# Fitting a minibinder to a bacterial DUF4376 protein

A tyrosine ringed by charged side chains marks one end of the binding site on the target, a bacterial DUF4376 domain-containing protein. At the other end lies a hydrophobic strip of methionine, leucine and isoleucine. A 72-residue minibinder meets this surface with two helices.

Target sequence: MSIDWTKVVTPADKFEQARERKYQEISQAYKEHVAGSVMTSLGFPMQFDMKDSLMVEGAIKIAQASGATTIYLTDAEDVTHYDIPLADAQTVLLEMSTAFAQAHAKKQLLRDDISEAQTKSDLDSISW

Starting binder: QSLAEILEKEHESLVEIFEEMIEKMRKKAGNSKKGKREVKYQKKEFEEQLEDFKELIREVKRKEKEKKEKNQ

This is the structural model for those sequences.
């Protein structure tokens, strides 16, 4: 009797499946985190995913190009704040970008840990 | 120059930057199983971020069109 090894799920195959599940777990936790908000120095929460920072940056660029000295910002609770001076908007952009960079760095470090894991116990110790 | 036009230019620039980063990662990975896995996940993340940004641009365009039509 011969065994067709091309159809056997080995212990190594099962470990790689566990690694893939951990990658998906961390990716999902990261997505949920950056879908949240950060409290800004202006006293209102802002969404801080990459797209949110790019939109605020774009609004600042338009104001600069048109000679405007203020913009409006719509916060994470869908409240619009008018007459925000450009200097304050740039500070909020920095605060949003910092929150994103911290979340992204955490995800990258956890992905490195997952990539280096050698046992199921290693994988099980990794969490958001 | 409209906000949507600025954001579309940023999207195009990000596409080029992300494609260059992925290619550099592929060259570094070579035939390594670990490296190829890392390229796979980074590419997926970039694709998701670009699609989210494109959807934001669509929403900006829709709101700009609605504002223009309301003011007429």
């Amino acid at each position: 009797m011969s065994i067709d090894w091309t159809k056997v799920v080995t212990p190594a195959d099962k470990f790689e499946q566990a690694r893939e599940r951990k990658y998906q777990e961390i990716s999902q936790a990261y997505k949920e985190h950056v879908a949240g908000s950060v409290m800004t120095s202006l006293g209102f929460p802002m969404q801080f995913d990459m797209k949110d920072s790019l939109m605020v940056e774009g609004a600042i660029k338009i104001a600069q190009a048109s000679g405007a000295t203020t913009i409006y910002l719509t916060d994470a609770e869908d409240v619009t704040h008018y007459d925000i001076p450009l200097a304050d908007a740039q500070t909020v952009l920095l605060e949003m970008s910092t929150a994103f960079a911290q979340a992204h760095a955490k995800k990258q470090l956890l992905r490195d840990d997952i990539s280096e894991a050698q046992t199921k116990s290693d994988l099980d110790s990794i969490s958001w | 120059q409209s906000l949507a036009e600025i954001l579309e230019k940023e999207h195009e620039s990000l596409v080029e930057i992300f494609e260059e980063m992925i290619e550099k990662m592929r060259k570094k990975a070579g035939n390594s199983k670990k490296g190829k896995r890392e390229v796979k996940y980074q590419k997926k993340e970039f694709e998701e971020q670009l699609e989210d940004f494109k959807e934001l641009i669509r929403e900006v365009k829709r709101k700009e069109k609605e504002k223009k039509e309301k003011n007429q």

All structures and outcomes here are computational predictions, and none is measured in an experiment. Every substitution is in the binder, and each mutant is built from and compared with the baseline, the best design so far.

## Helix 2 and the charged face

What happens when Phe18 to Leu, Glu45 to His and Gln49 to Leu come together? The mutant scores far below the baseline, with no reliable binding position. In the starting design, Phe18 and Gln49 rest against target Met50, while Glu45 hydrogen-bonds to target His104 and forms salt bridges with target Lys107 and Arg111. Histidine lacks the negative charge those bridges need, though any of the substitutions could be responsible.

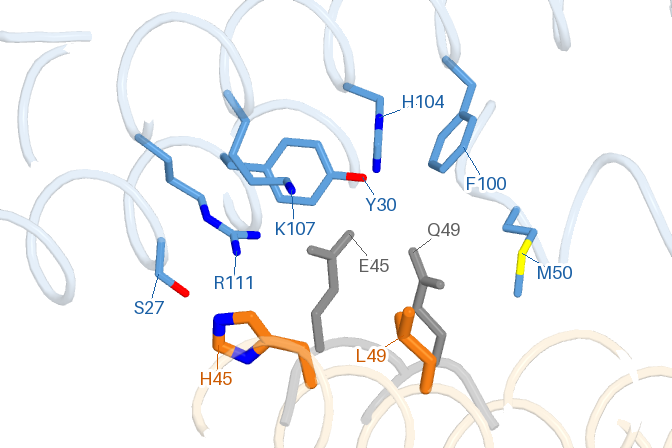
Glu45 to His and Gln49 to Leu are overlaid on the earlier pose near target Met50, Lys107 and Arg111, with old side chains gray, new ones orange and target residues blue. Each close-up shows one of several predicted models, with close polar atoms joined by dashes; only those that persist from model to model count as bonds in the text.

How does Glu48 to Met fare alone? It is predicted to be very damaging, and the binder's placement becomes uncertain. Glu48 forms a salt bridge with target Lys31 that neutral methionine cannot make, which suggests that this pair helps position the helix.

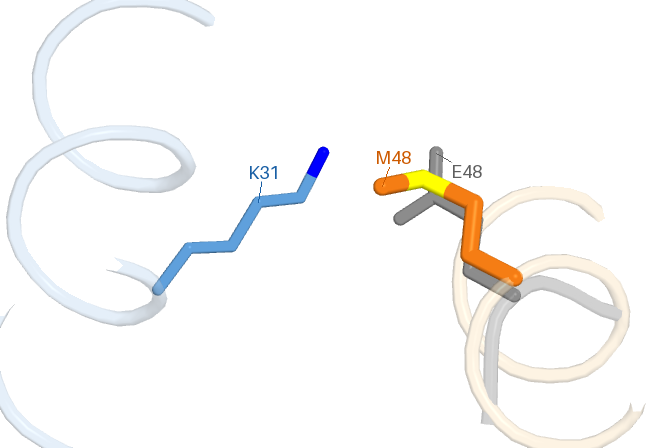
Glu48 to Met is overlaid on the earlier pose beside target Lys31.

What do Arg37 to Tyr and Gln42 to Tyr do? The modelled interaction gets much weaker, and no trustworthy complex emerges. Arg37 bridges to target Glu16 and lies against target Arg19 and Tyr23, whereas Gln42 only grazes target Gln108 and Arg111. The rigid rings may be hard to accommodate, but their effects cannot be separated.

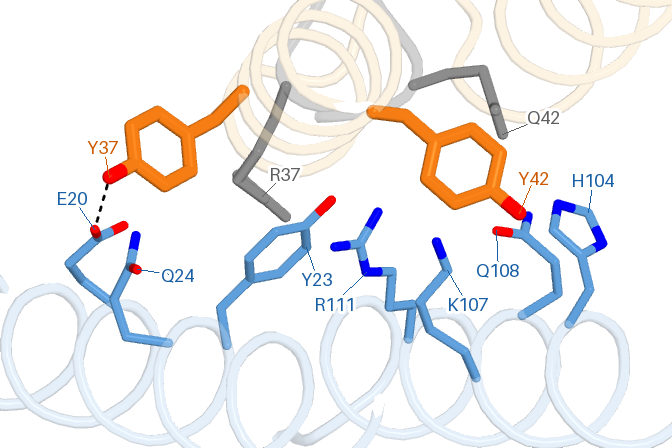
Arg37 to Tyr and Gln42 to Tyr appear with target Glu20, Tyr23, Gln108 and Arg111.

What about Lys44 to Leu? It is predicted to be tolerated, scoring about level with the baseline, which keeps its lysine. Lys44 only brushes target Gln24 and leucine finds no lasting partner, so little seems to be at stake here.

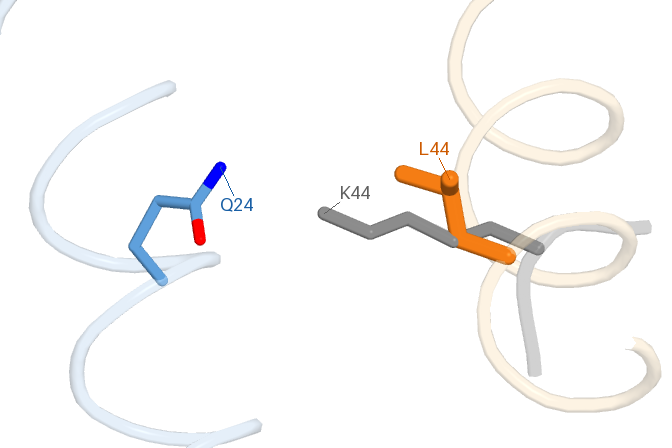
Lys44 to Leu is shown near target Gln24.

## Charged side chains on both helices

How does the charge reversal Glu10 to Arg turn out? The modelled interaction gets stronger, and Arg10 joins the baseline. On helix 1, Glu10 pairs with target Lys61 but sits near the like charge of target Glu57. Arginine pairs with Glu57 instead and leans on target Leu54, so the gain probably comes from turning a repulsion into an attraction while adding packing.

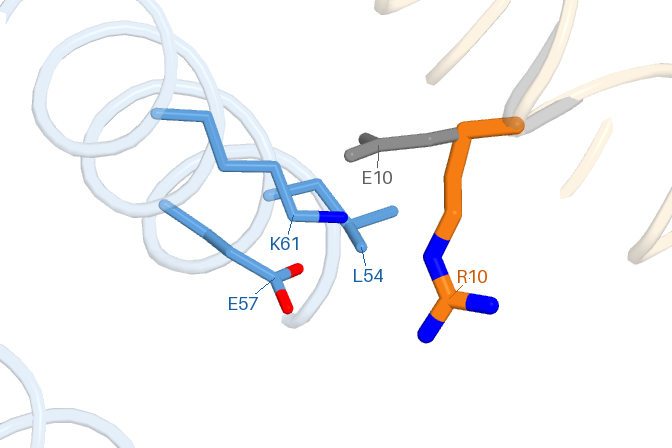
Glu10 to Arg is shown among target Leu54, Glu57 and Lys61.

What follows from Ile6 to Leu with Glu45 to Leu? This mutant is expected to be a much weaker binder and cannot be placed with confidence. In the baseline, Ile6 touches target Ile62, and Glu45 bridges to target Lys107 and Arg111. Both replacements of Glu45 remove an acid facing these bases, a plausible shared cause, although neither is tested alone.

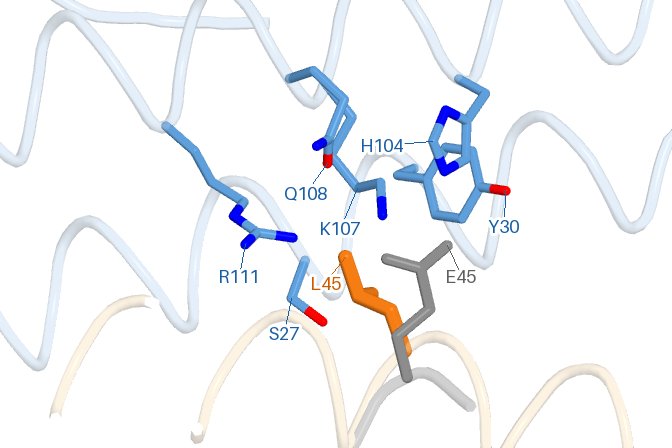
Glu45 to Leu is overlaid on the earlier pose near target His104, Lys107 and Arg111.

What is the effect of Glu38 to Phe, on helix 2? It scores far below the baseline and leaves the binding arrangement unresolved. Glu38 makes only glancing contact with target Arg111, so the contacts do not explain so large a drop.

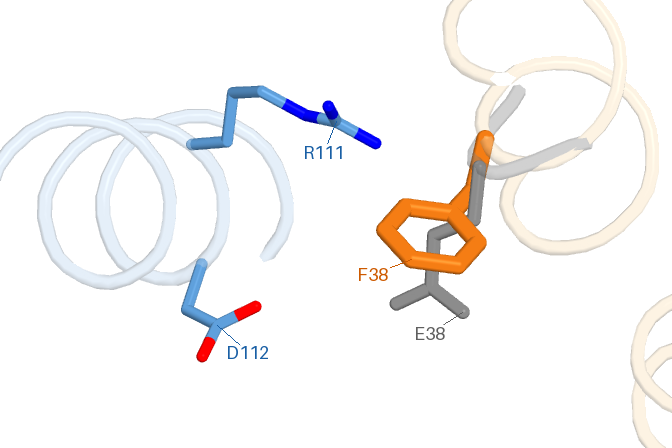
Glu38 to Phe is overlaid on the earlier pose beside target Arg111 and Asp112.

## Along helix 2, from target Leu54 to Tyr23

Where does Phe53 to Val lead? It is predicted to be advantageous and is carried forward. Valine meets target Leu54 as phenylalanine does, and binder Leu7 now reaches that leucine too. Farther away, binder Arg37 gains a salt bridge with target Glu20 and stops packing against target Arg19. The smaller side chain may let the helices settle more comfortably on the target.

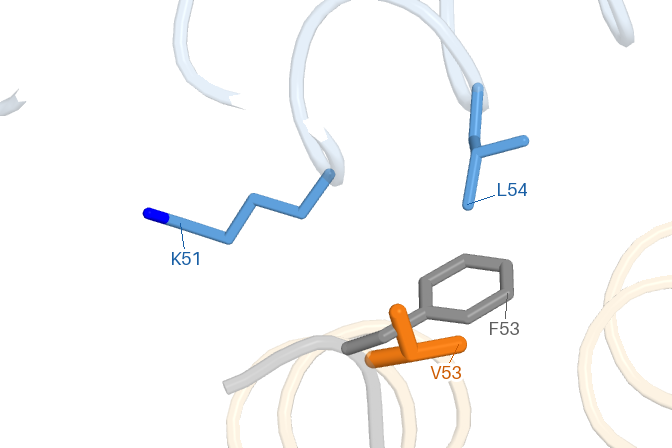
Phe53 to Val appears beside target Lys51 and Leu54.

How do Glu38 to Arg, Tyr41 to Phe and Asp52 to Glu behave together? The modelled interaction gets far weaker, with no dependable pose. In the baseline, Glu38 skims target Tyr23 and Ser115, Tyr41 hydrogen-bonds to target Glu20, and Asp52 lies against target Lys51 near the like charge of target Asp49. Losing the hydroxyl or lengthening the acid might matter, but this mutant isolates nothing.

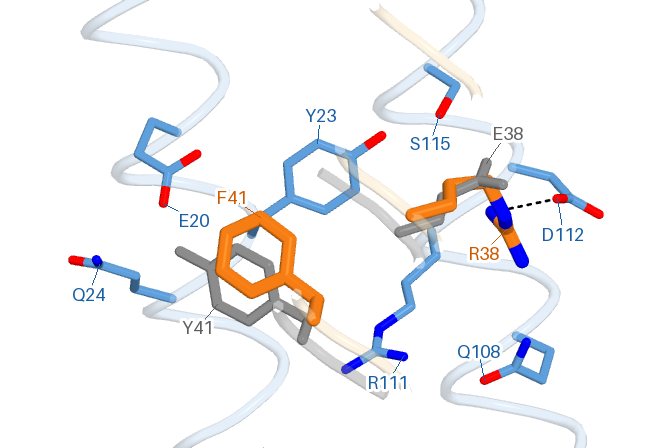
Tyr41 to Phe and Glu38 to Arg are shown with target Glu20, Tyr23, Asp112 and Ser115.

And Tyr41 to Phe paired with Gln49 to Met? The pair is predicted to be very damaging. Phe41 keeps its contact with target Tyr23 but loses those with target Glu20 and Gln24, and binder Arg37 loses its bridge to Glu20. Met49 keeps target Met50 and adds target Phe100, so a new hydrophobic contact is no guarantee of a better design.

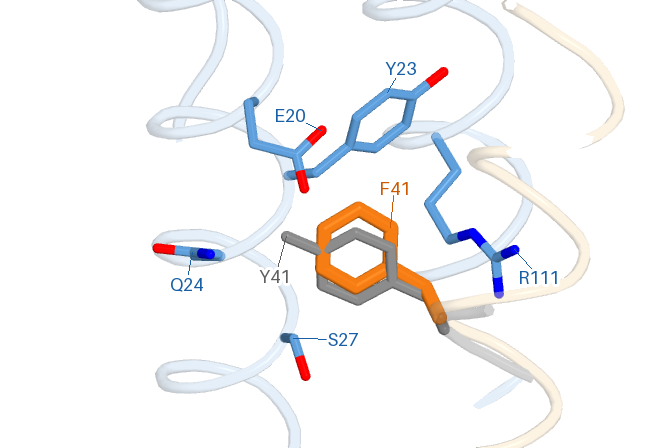
Tyr41 to Phe is shown facing target Glu20, Tyr23 and Gln24.

What comes of Arg37 to Glu, Glu38 to Lys and Gln49 to Met? The mutant scores far below the baseline, and its docking is uncertain. Arg37 bridges to target Glu16 and Glu20, which would probably repel a glutamate. The changes at position 38, near target Tyr23, and position 49, against target Met50, may also contribute.

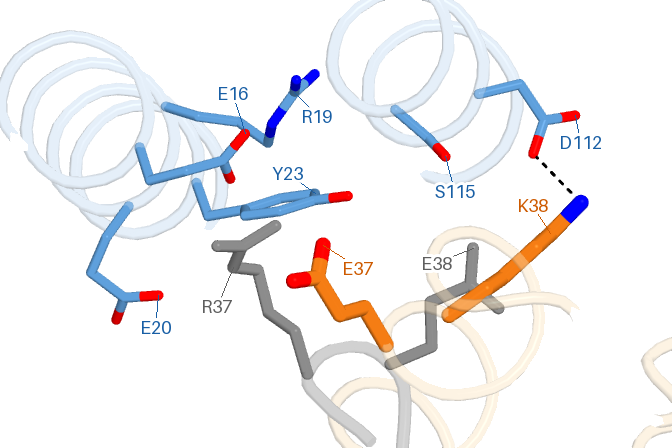
Arg37 to Glu and Glu38 to Lys appear with target Glu16, Glu20, Tyr23 and Asp112.

How about Arg37 to Ile with Lys44 to Ile? This mutant is expected to be a stronger binder, and both substitutions enter the baseline. Ile37 gives up arginine's salt bridges and nestles against target Glu20 and Tyr23, while Ile44 has no steady partner. Binder Lys34 now touches target Arg19, and binder Glu38 meets target Tyr23 and hydrogen-bonds to target Ser115. The substitutions remove positive charges near target Arg19 and Lys31, respectively, so either may relieve repulsion.

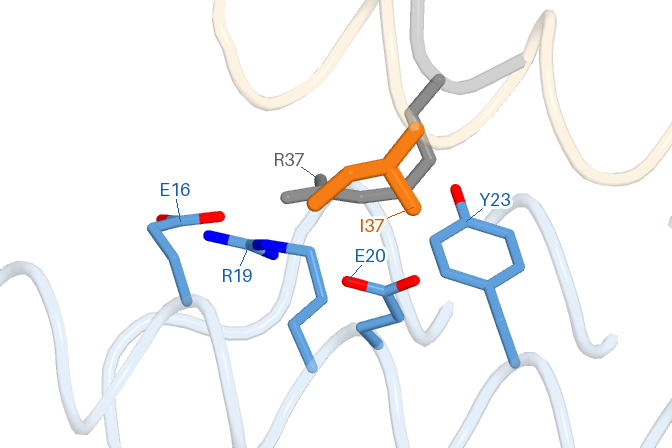
Arg37 to Ile is shown among target Glu16, Arg19, Glu20 and Tyr23.

## The hydrophobic strip and the tyrosine's surroundings

What happens with Arg10 to Lys, Lys33 to Ile and Lys40 to Leu? The modelled interaction gets much weaker. Lys10 keeps target Leu54 and Glu57 as partners but sits near the like charge of target Lys61. The salt bridges from Lys33 to target Asp13 and from Lys40 to target Glu20 vanish with nothing in their place, and binder Ile37 loses touch with Glu20. The cost may be spread across these changes.

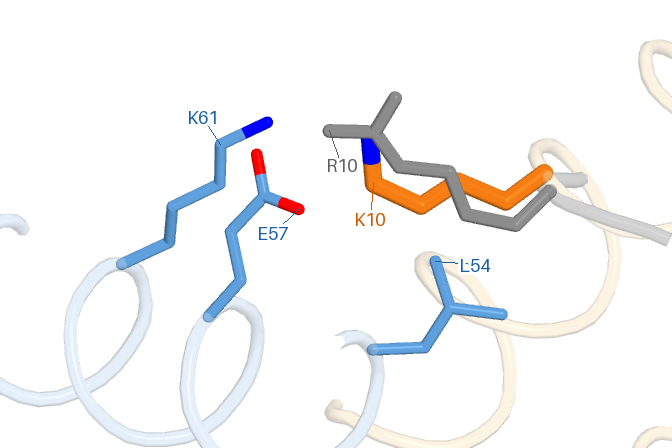
Arg10 to Lys appears with target Leu54, Glu57 and Lys61.

What does Gln49 to Met do by itself? It is predicted to be very damaging. Methionine again touches target Met50 and Phe100, but binder Phe18, Lys33 and Ile37 lose their packing against target Met50, Glu16 and Glu20, respectively. The new contact may come at the price of shifting the whole binder, which could also burden the earlier mutants carrying Met49.

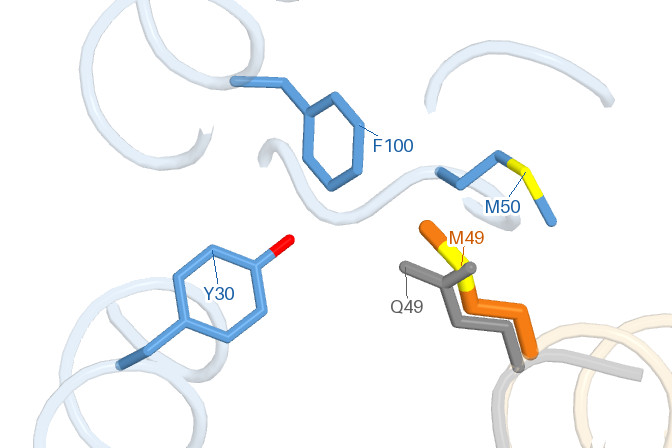
Gln49 to Met is shown near target Tyr30, Met50 and Phe100.

How do Ile37 to Val and Val60 to Tyr fare? The mutant scores below the baseline. The shorter Val37 retains target Tyr23 but no longer reaches target Glu20. Tyr60 still touches target Met55, while binder Leu3 and Leu56 lose it, perhaps crowded out by the ring. Either substitution could account for the decline.

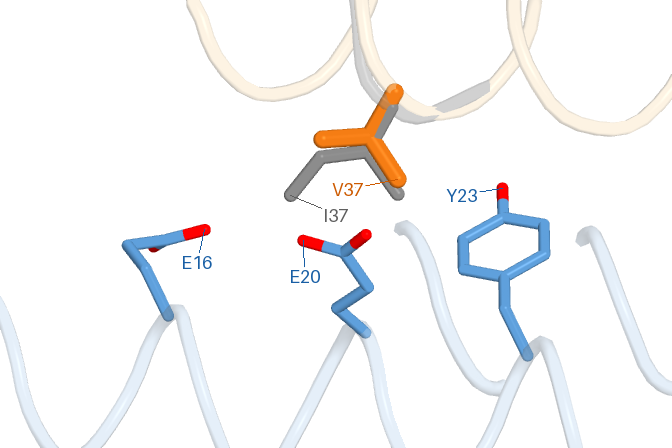
Ile37 to Val appears beside target Glu16, Glu20 and Tyr23.

What is the result of Leu7 to Thr, on helix 1? The mutant is expected to be a much weaker binder. Leu7 rests on target Leu54, whereas threonine makes no lasting contact, and binder Ile37 also slips off target Glu20. Threonine is probably too short and polar for this hydrophobic surface.

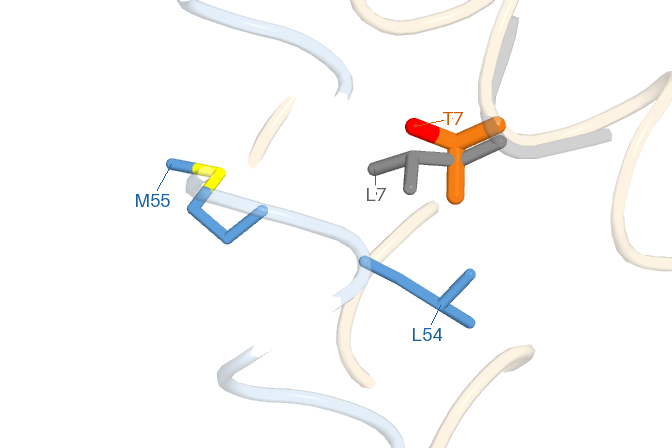
Leu7 to Thr is shown with target Leu54 and Met55.

What do Leu3 to Met, Glu38 to Arg and Tyr41 to Phe do together? The mutant scores above the baseline and replaces it. On helix 1, Met3 keeps target Met55 and Gly58 and adds target Ala59 and Ile62. Arg38 loses the hydrogen bond to target Ser115 but lies along target Tyr23, Arg111 and Asp112, forming a salt bridge with the last. Phe41 gives up hydrogen bonds to target Glu20 and Gln24 while still packing against both and Tyr23.

Arg38 and Phe41 also occur in the low-scoring mutant with Asp52 to Glu. That casts suspicion on Glu52, but the baseline and position 3 differ too, so no single substitution earns the credit or the blame.

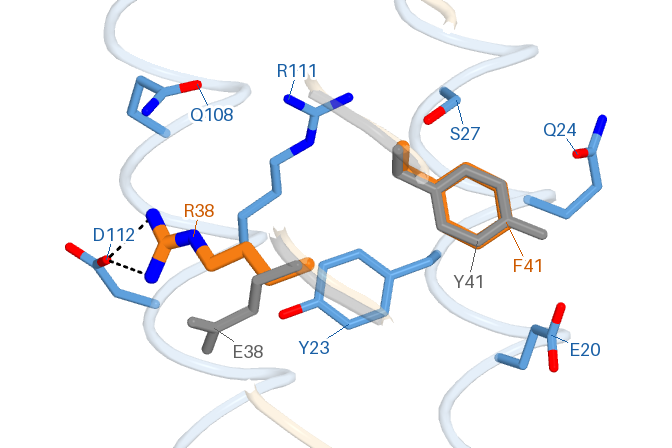
Tyr41 to Phe and Glu38 to Arg appear with target Glu20, Tyr23, Gln24, Arg111 and Asp112.

What does Leu7 to Gly do? The modelled interaction gets far weaker, and no convincing complex forms. Glycine has no side chain to cover target Leu54 and may also loosen helix 1. Like the threonine mutant, it points to a need for hydrophobic bulk here.

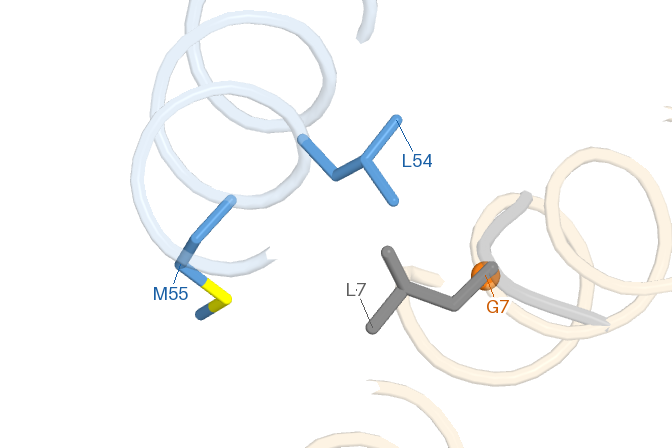
Leu7 to Gly is overlaid on the earlier pose beside target Leu54 and Met55.

## The whole interface

The best design carries Leu3 to Met, Glu10 to Arg, Arg37 to Ile, Glu38 to Arg, Tyr41 to Phe, Lys44 to Ile and Phe53 to Val. It scores far above the starting design, and its interface is predicted with confidence.

Final binder: QSMAEILEKRHESLVEIFEEMIEKMRKKAGNSKKGKIRVKFQKIEFEEQLEDVKELIREVKRKEKEKKEKNQ

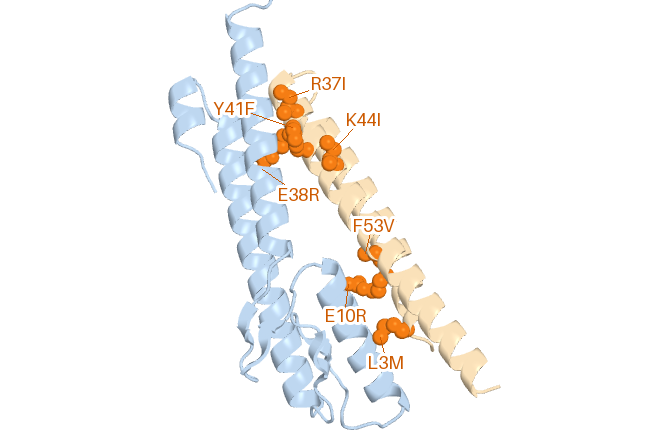
The final complex shows the target in pale blue and the binder in pale orange, with side chains that differ from the start as orange spheres.

Along the target's strip of Met50, Leu54, Met55 and Ile62, the predictions favor a hydrophobic cover, supplied by binder Met3, Ile6, Leu7, Leu14, Phe18, Val53, Leu56 and Val60. The preferred size depends on the position: leucine over smaller residues at 7, but valine over phenylalanine at 53. Around target Tyr23, they favor binder Ile37, Arg38 and Phe41, an aliphatic, a basic and an aromatic side chain supported only in combination with other substitutions.

Elsewhere they favor complementary charges: binder Arg10 opposite target Glu57, binder Glu48 opposite target Lys31, binder Glu45 opposite target Lys107 and Arg111, and binder Lys33 and Lys40 opposite target Asp13 and Glu20. They argue against neutralizing these pairs, most directly at binder position 48, and against phenylalanine at 38 or methionine in place of glutamine at 49.